# Side-chain substitutions in a minibinder against PhnN

The target is ribose 1,5-bisphosphate phosphokinase PhnN from Actinomycetes.

Target sequence: MTSPPEPESTGTDRAPSHRVGPGTFVAVVGGSGVGKDSVLGYARDRAAGVAFVQRVITRSPGTGEDSQHLTGAQFAAVADSGGFASTWQAHGLSYGLPISVDAVIRGGGIAIANVSRTVLGGLAARYEHLRVVRVSVSPDVRRVRLAARGREAEHDIAARLDRADPAPDTSADLEIVNNGTIAEAGELLLDFLRELRRQVGTD

Starting binder sequence: MKEKELKFAALYAILWLNLEEIAKNMGVNLSDFEEFMKKYGEEYKKKAAEAKTQEEIEKLADEFAEFLKEFLKR

Computed backbone of the complex, before any changes:
């Protein structure tokens, strides 16, 4: 079992006094096939005053071009220099939120990103204000969308549907059920961001 | 800008990470920064892509930080 990299920080700082604020981080979470990136893209094209954070990912063959890609060595250099606010691993890849997110939050702004639910605890400890947006689809729609990608592992699809909604311990500040059009879901996210921006930028 | 923040900006810049946010954080015009990056950053991006070790990448970032200092003094 490998240990996590040794942190460079001084160690035992008190967590509440060191949380980054007063801005807000908006974590967007949701299972495979629910359309998180499409919903975020819709809002990115239409929202003002919100930083849509581009995640850093280690290289993956055939991946889309919506994220920044680094080699493992490059990712390690950024990580060791303290260049990520949060990192996680999934599917053999490393993911990171650039440390510039902290600067947006310190400036009182709003930053939003698609993240793994596994880092929500760390983000809550890091940021004074965290909001969670959960994107989901109904079980029937998810089954259709997952099957439409191909018929590989039909048994695997059934198992994934059975576990598609693990025990819902995650409370969300907004839940978007993406059964319809991207525009319908995206407008819900936009309304949420506009209201949040109004609260942060008031007075 | 503190030297630590400048080194982080330089590291991001040579990796072409979040150039728009870098420009905003430095308080500079994005078009001016993009032009600067095209003139001076492309060589460093290529060197960083070819680098095999973390140490090589960090050295390139230190070098590019000097270019950023000059850019910010205008």
């Amino acid at each position: 079992m490998t240990s996590p990299p040794e942190p460079e920080s001084t160690g035992t700082d008190r967590a509440p006094s060191h949380r980054v604020g007063p801005g807000t981080f908006v974590a967007v979470v949701g299972g495979s096939g629910v359309g998180k990136d499409s919903v975020l893209g819709y809002a990115r094209d239409r929202a003002a005053g919100v930083a849509f954070v581009q995640r850093v990912i280690t290289r993956s063959p055939g991946t889309g071009e919506d994220s920044q890609h680094l080699t493992g060595a490059q990712f390690a250099a950024v990580a060791d220099s303290g260049g990520f606010a949060s990192t996680w691993q999934a599917h053999g890849l490393s993911y990171g939120l650039p440390i510039s997110v902290d600067a947006v939050i310190r400036g009182g702004g709003i930053a939003i990103a698609n993240v793994s639910r596994t880092v929500l605890g760390g983000l809550a400890a890091r940021y004074e204000h965290l909001r969670v947006v959960r994107v989901s689809v109904s079980p029937d729609v998810r089954r259709v969308r997952l099957a439409a990608r191909g018929r590989e592992a039909e048994h695997d699809i059934a198992a994934r549907l059975d576990r598609a909604d693990p025990a819902p311990d995650t409370s969300a500040d907004l839940e978007i059920v993406n059964n319809g059009t991207i525009a319908e879901a995206g407008e819900l996210l936009l309304d949420f961001l506009r209201e949040l921006r109004r609260q942060v930028g008031t007075d | 800008m503190k030297e630590k923040e400048l080194k982080f900006a330089a590291l991001y810049a040579i990796l072409w990470l979040n150039l728009e946010e870098i420009a905003k954080n430095m308080g500079v015009n994005l078009s001016d920064f993009e032009e600067f990056m095209k003139k001076y950053g492309e060589e460093y991006k290529k060197k960083a892509a070819e680098a095999k070790t973390q140490e090589e990448i960090e050295k390139l970032a230190d070098e590019f930080a000097e270019f950023l200092k000059e850019f910010l003094k205008r």

Every structure and binding outcome here is a prediction from modelling, not a measurement.

## Round 1: Positions 11 and 57

The Leu11→Glu, Ile57→His form of the binder is predicted to grip the target less tightly than the starting design, our baseline. Binder Leu11 rests on target Val78, and binder Ile57 on Ala73, Gln74 and Ala77 of the same target helix. The variant cannot be placed reliably, so its contacts are unknown. Polar side chains plausibly suit this largely nonpolar surface poorly.

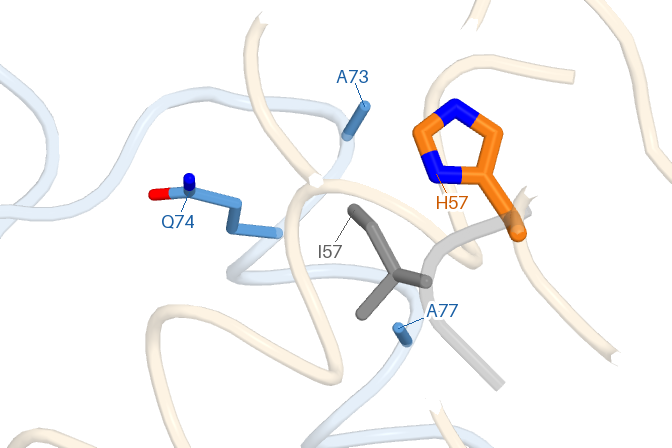
Ile57→His overlaid on the baseline pose, with the old side chain gray, the new one orange, and target Ala73, Gln74 and Ala77 blue. In every panel, a dashed line is a polar contact in that particular model; the text counts only contacts that most of the models share.

## Round 2: Positions 21 and 57

The Glu21→His, Ile57→Trp variant is expected to bind less tightly than the baseline. Binder Glu21 only grazes target Ser100 and Val104, whereas Ile57 sits against the target helix. No dependable pose emerges. Tryptophan may be too bulky there, though either substitution could be responsible.

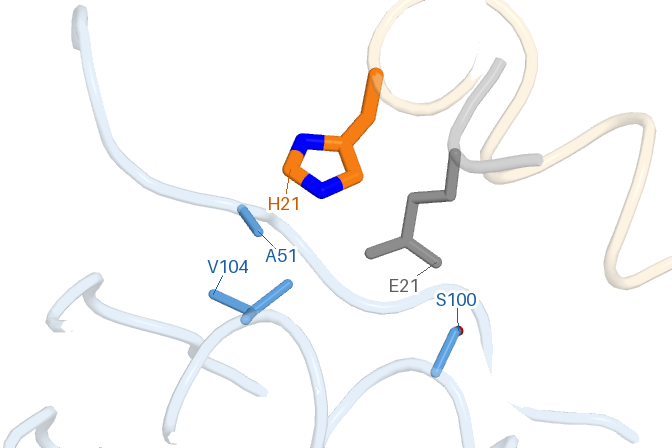
Glu21→His overlaid on the baseline pose, with target Ala51, Ser100 and Val104.

## Round 3: Positions 25 and 38

Incorporating Asn25→Ile and Lys38→Ser leaves predicted affinity about the same, and neither is kept. Binder Ile25 packs against target Ser100, which asparagine only brushed, while position 38 has no lasting contact either way. Binder Phe8 loses target Ser81 and Gly82, so gain and loss may cancel.

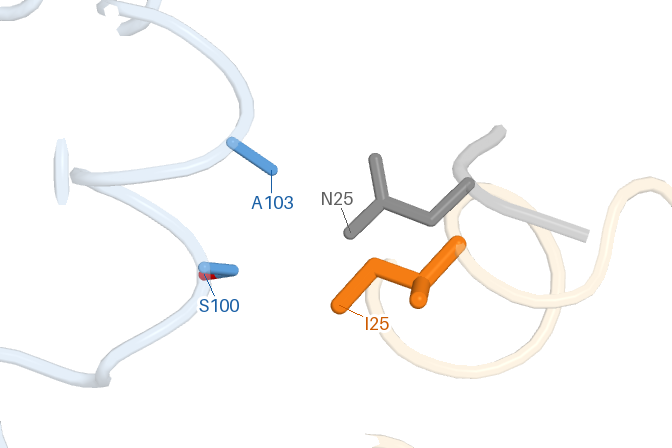
Asn25→Ile with target Ser100 and Ala103.

## Round 4: Positions 21 and 54

The Glu21→His, Gln54→Tyr form has a weaker predicted grip than the baseline. Binder Glu21 is peripheral, but binder Gln54 lies on target Ala76 and Ala77 and hydrogen-bonds to target Asp80. The variant's placement is uncertain. A rigid tyrosine ring may be unable to copy the flexible amide's fit.

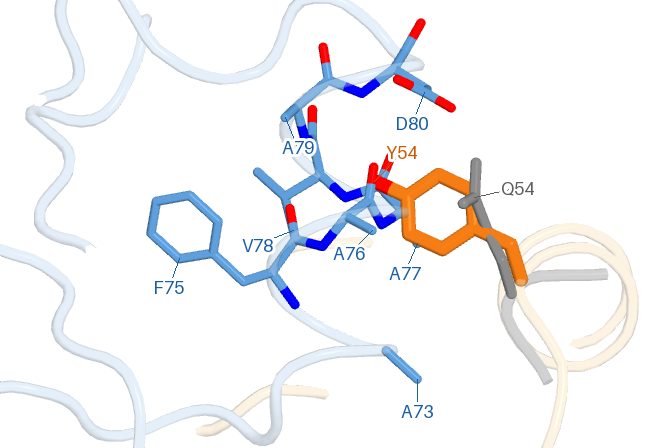
Gln54→Tyr overlaid on the baseline pose, with target Ala76, Ala77, Asp80 and their neighbours.

## Round 5: Positions 11 and 54

The Leu11→Phe, Gln54→Met variant is computed to bind less tightly than the baseline. Without a trustworthy pose, we reason from chemistry: methionine cannot donate a hydrogen bond to target Asp80, and phenylalanine may crowd target Val78 where leucine fits.

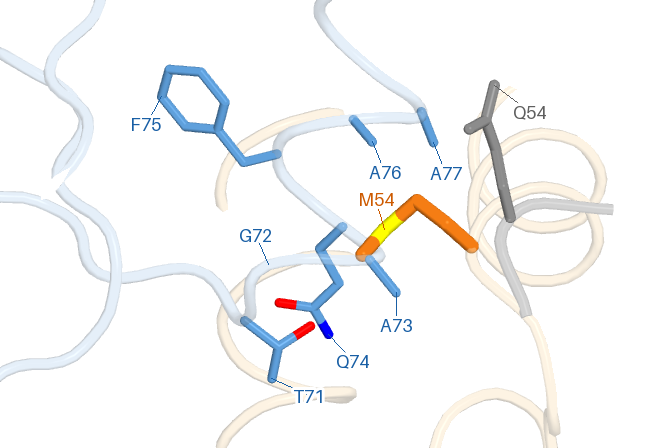
Gln54→Met overlaid on the baseline pose, with target Thr71 through Ala77.

## Round 6: Positions 18 and 54

Incorporating Asn18→Gln and Gln54→Trp reduces predicted affinity. Binder Asn18 only skims the target's Gln54, Gln68 and Pro98. The new contacts are unresolved, but the likelier cause is at binder position 54, where a large indole replaces the amide bonded to target Asp80.

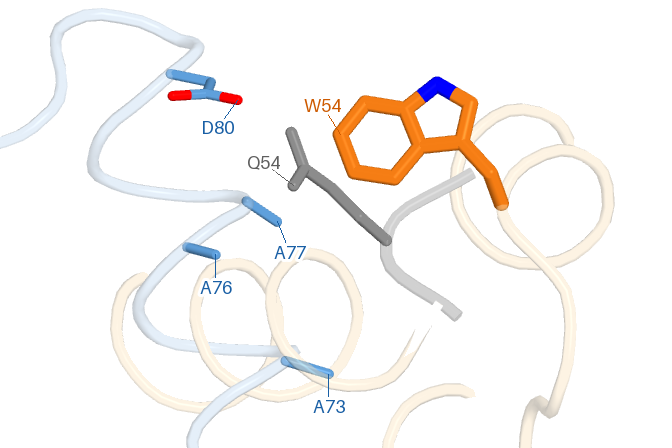
Gln54→Trp overlaid on the baseline pose, with target Ala73, Ala76, Ala77 and Asp80.

## Round 7: Positions 12 and 21

The Tyr12→Met, Glu21→Met form is predicted to hold the target less tightly. Unlike the lightly engaged Glu21, binder Tyr12 packs against target Val78, Gly83 and Pro98 and hydrogen-bonds to the target backbone at Gly83 and Ile99. The variant has no reliable pose. Flexible methionine may replace the flat ring poorly.

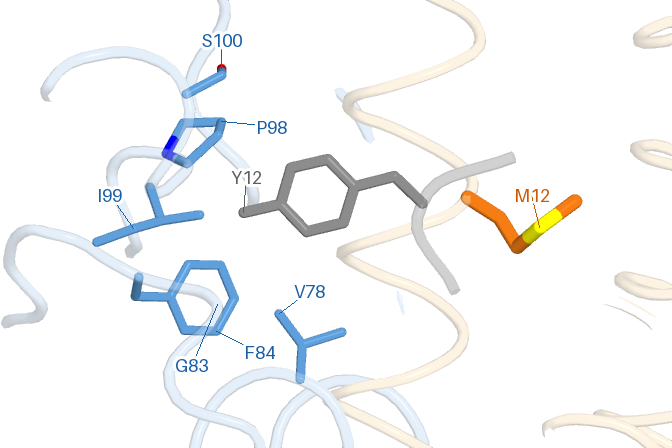
Tyr12→Met overlaid on the baseline pose, with target Val78, Gly83, Pro98 and Ile99.

## Round 8: Positions 8 and 15

The Phe8→Tyr, Leu15→Glu variant is expected to bind less tightly than the baseline. Binder Phe8 covers target Ser81 and Gly82, and binder Leu15 meets target Leu70 and Gln74. The new arrangement is uncertain, but burying a carboxylate against leucine probably costs more than adding a ring hydroxyl.

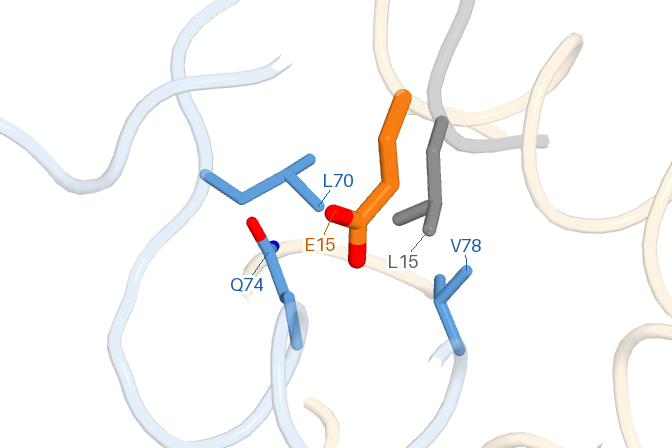
Leu15→Glu overlaid on the baseline pose, with target Leu70, Gln74 and Val78.

## Round 9: Positions 48 and 57

Incorporating Ala48→Leu and Ile57→Lys lowers computed affinity. The backbone of binder Ala48 hydrogen-bonds to target Gln74, which binder Ile57 also touches. No convincing pose results. Leucine's bulk could displace that backbone, or lysine's charge could disrupt packing on the target alanines.

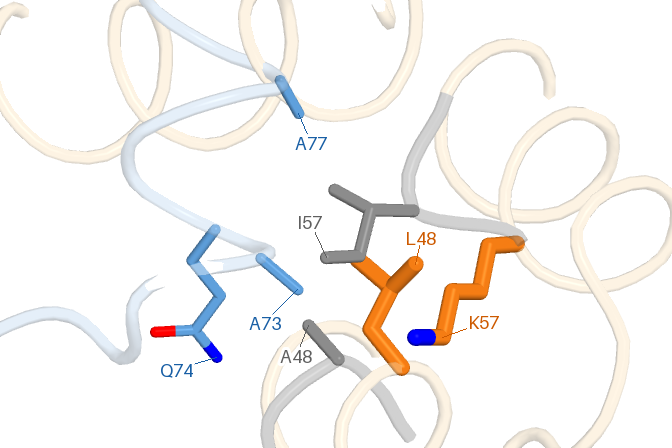
Ile57→Lys and Ala48→Leu overlaid on the baseline pose, with target Ala73, Gln74 and Ala77.

## Round 10: Positions 11 and 18

The Leu11→Phe, Asn18→Leu form has a looser modelled grip than the baseline, and no settled pose. As in round 5, phenylalanine may be too large beside target Val78. Losing the binder amide near target Gln68 could also matter.

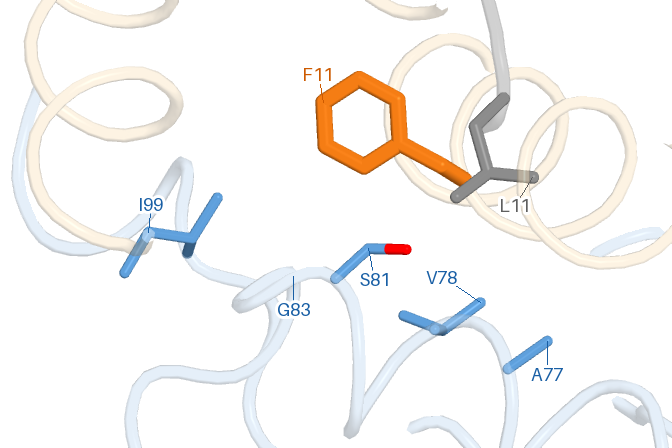
Leu11→Phe with target Ala77, Val78, Ser81, Gly83 and Ile99.

## Round 11: Positions 16 and 17

The Trp16→Gly, Leu17→Phe variant is predicted to bind far more tightly and becomes the baseline. Binder Phe17 keeps leucine's contacts with target Val56, Gln68 and Leu70 and adds Pro98. Binder position 16 only grazes target Gln68, before and after.

Elsewhere, the backbone of binder Leu15 gains a hydrogen bond to target Gln68, binder Tyr12 gains packing on target Ile99, and binder Gln54 stops packing on target Asp80 while keeping its hydrogen bond. Glycine may let the loop settle, and phenylalanine may cover more nonpolar surface, but their effects cannot be separated.

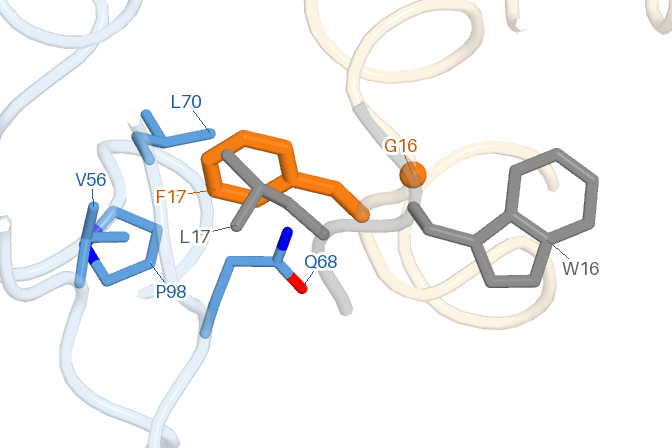
Leu17→Phe and Trp16→Gly with target Val56, Gln68, Leu70 and Pro98.

## Round 12: Positions 12 and 54

Incorporating Tyr12→Phe and Gln54→Asn leaves expected affinity about level, so the baseline stays. Binder Phe12 loses tyrosine's hydrogen bonds, still packs on target Gly83 and Ile99, and trades Pro98 for Val78. Binder Asn54 preserves glutamine's contacts, including the bond to target Asp80. Binder Glu58 gains target Ala77, while binder Leu15 loses its bond to target Gln68. The ring and the amide seem to matter more than the hydroxyl or the exact length.

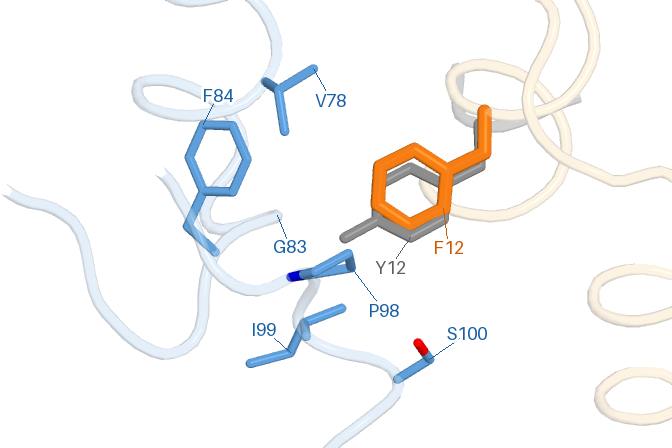
Tyr12→Phe with target Val78, Gly83, Pro98 and Ile99.

## Round 13: Positions 12 and 15

The Tyr12→Leu, Leu15→Gly form is predicted to grip far less tightly than the baseline. It gives up the ring beside target Gly83, Pro98 and Ile99 and the side chain against target Leu70 and Gln74. It cannot be positioned with confidence, plausibly because so much packing disappears.

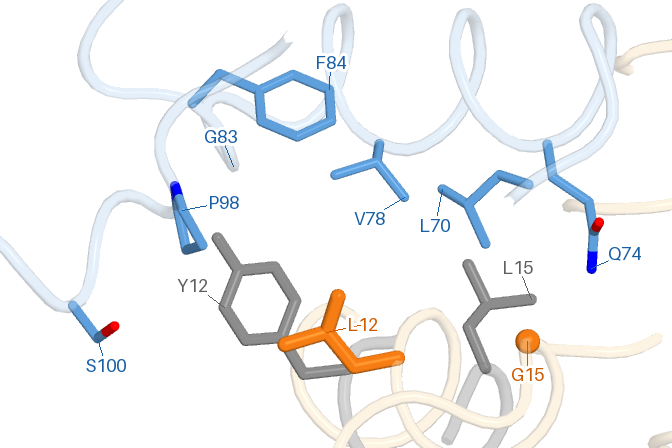
Tyr12→Leu and Leu15→Gly with target Leu70, Gln74, Val78, Gly83 and Pro98.

## Round 14: Positions 17 and 54

The Phe17→Asp, Gln54→Tyr variant is computed to bind far less tightly than the baseline. Its contacts are undetermined. Aspartate would bring charge to the nonpolar target residues Val56, Leu70 and Pro98, while tyrosine again removes the amide facing target Asp80. Both may contribute.

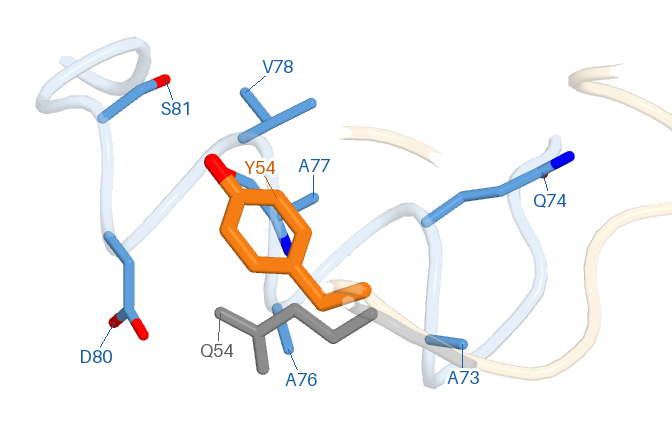
Gln54→Tyr overlaid on the baseline pose, with target Ala76, Ala77, Asp80 and Ser81.

## Round 15: Positions 52 and 54

Incorporating Lys52→Trp and Gln54→Tyr sharply reduces predicted affinity and leaves no credible pose. Binder Lys52 hardly reaches target Ala73, so suspicion falls on the ring introduced near target Asp80, although Gln54→Tyr has not been tested alone.

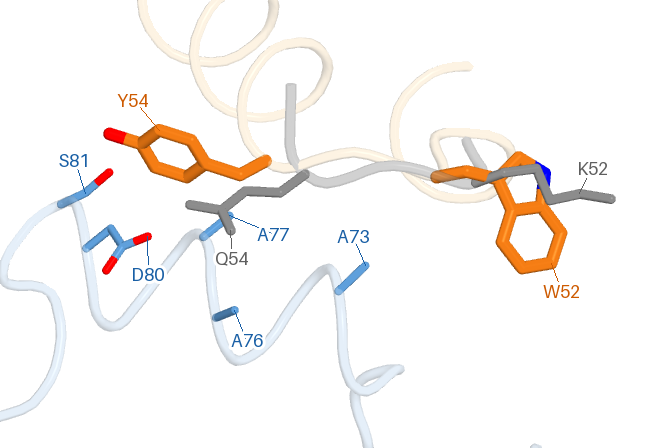
Gln54→Tyr and Lys52→Trp with target Ala73, Ala76, Ala77, Asp80 and Ser81.

## Round 16: Positions 8 and 17

The Phe8→Ile, Phe17→Ile form is predicted to grip far more tightly and becomes the baseline. Binder Ile8 keeps target Ser81 and Gly82 and adds Gly83. Binder Ile17 keeps target Gln68 and Leu70 but releases Val56 and Pro98. Binder Tyr12 takes over target Val78 from binder Leu11 and stops packing on target Gly83 and Ile99.

These contacts do not explain so large a gain. Compact branched side chains may seat the binder better, but neither substitution is isolated.

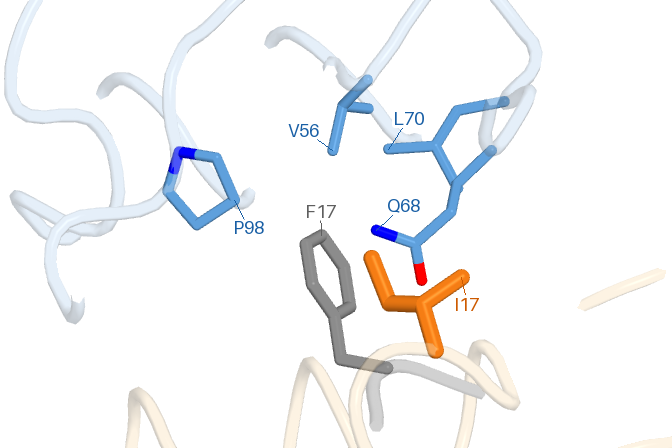
Phe17→Ile with target Val56, Gln68, Leu70 and Pro98.

## Round 17: Positions 21 and 57

The Glu21→Gln, Ile57→Val variant is expected to bind about as tightly as the baseline and is not kept. Binder Glu21 now rests on target Ser100, as does glutamine, suggesting that the charge is dispensable. Binder Val57 loses target Ala73 but retains Gln74 and Ala77, so a slightly smaller aliphatic group appears tolerated.

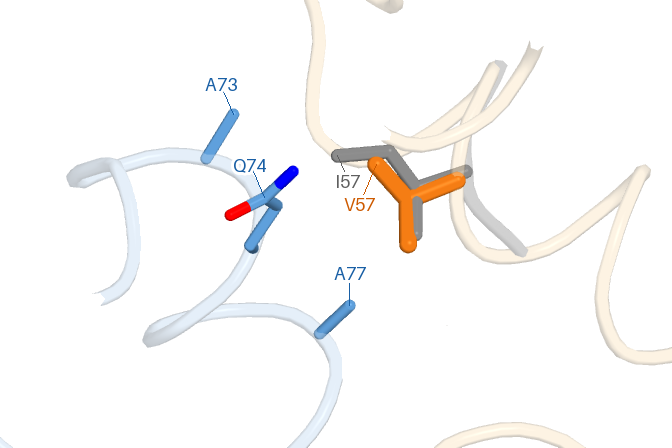
Ile57→Val with target Ala73, Gln74 and Ala77.

## The resulting design

The best predicted binder comes from round 16. It carries Phe8→Ile, Trp16→Gly and Leu17→Ile relative to the start, ranks far above it, and has a confidently modelled interface.

Final sequence: MKEKELKIAALYAILGINLEEIAKNMGVNLSDFEEFMKKYGEEYKKKAAEAKTQEEIEKLADEFAEFLKEFLKR

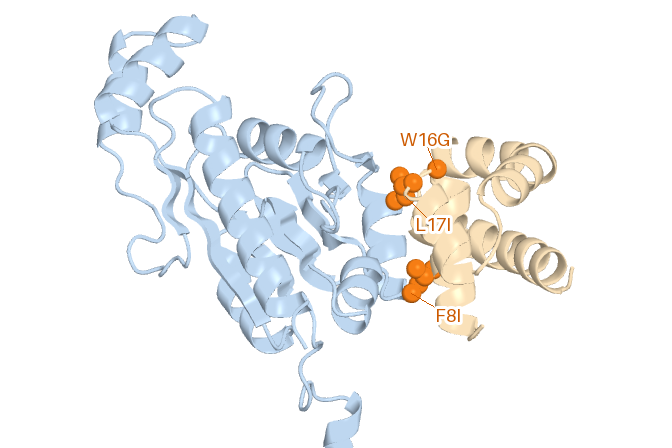
The whole final complex, with the target pale blue, the binder pale orange, and side chains that differ from the start as orange spheres.

## What this target wants from a binder

Because substitutions come in pairs, preferences at single positions are inferences. The predictions favor moderately sized nonpolar side chains: binder Ile8 on target Ser81 through Gly83, Leu11 on target Ala77, Leu15 and Ile17 around target Leu70, and isoleucine or valine at 57 against target Gln74 and Ala77. Glycine at 16 accompanies both of the strongest baselines.

They also favor an aromatic ring at binder position 12, near target Val78 and Gly83, and an amide at 54 that hydrogen-bonds to target Asp80. In the final model, binder Asn18 also bonds to target Gln68, and the backbone of binder Ala48 to target Gln74.

The predictions argue against charge at binder positions 11, 15, 17 and 57, large rings at 11, 54 and 57, and removal of the ring at 12, the side chain at 15 or the amide at 54.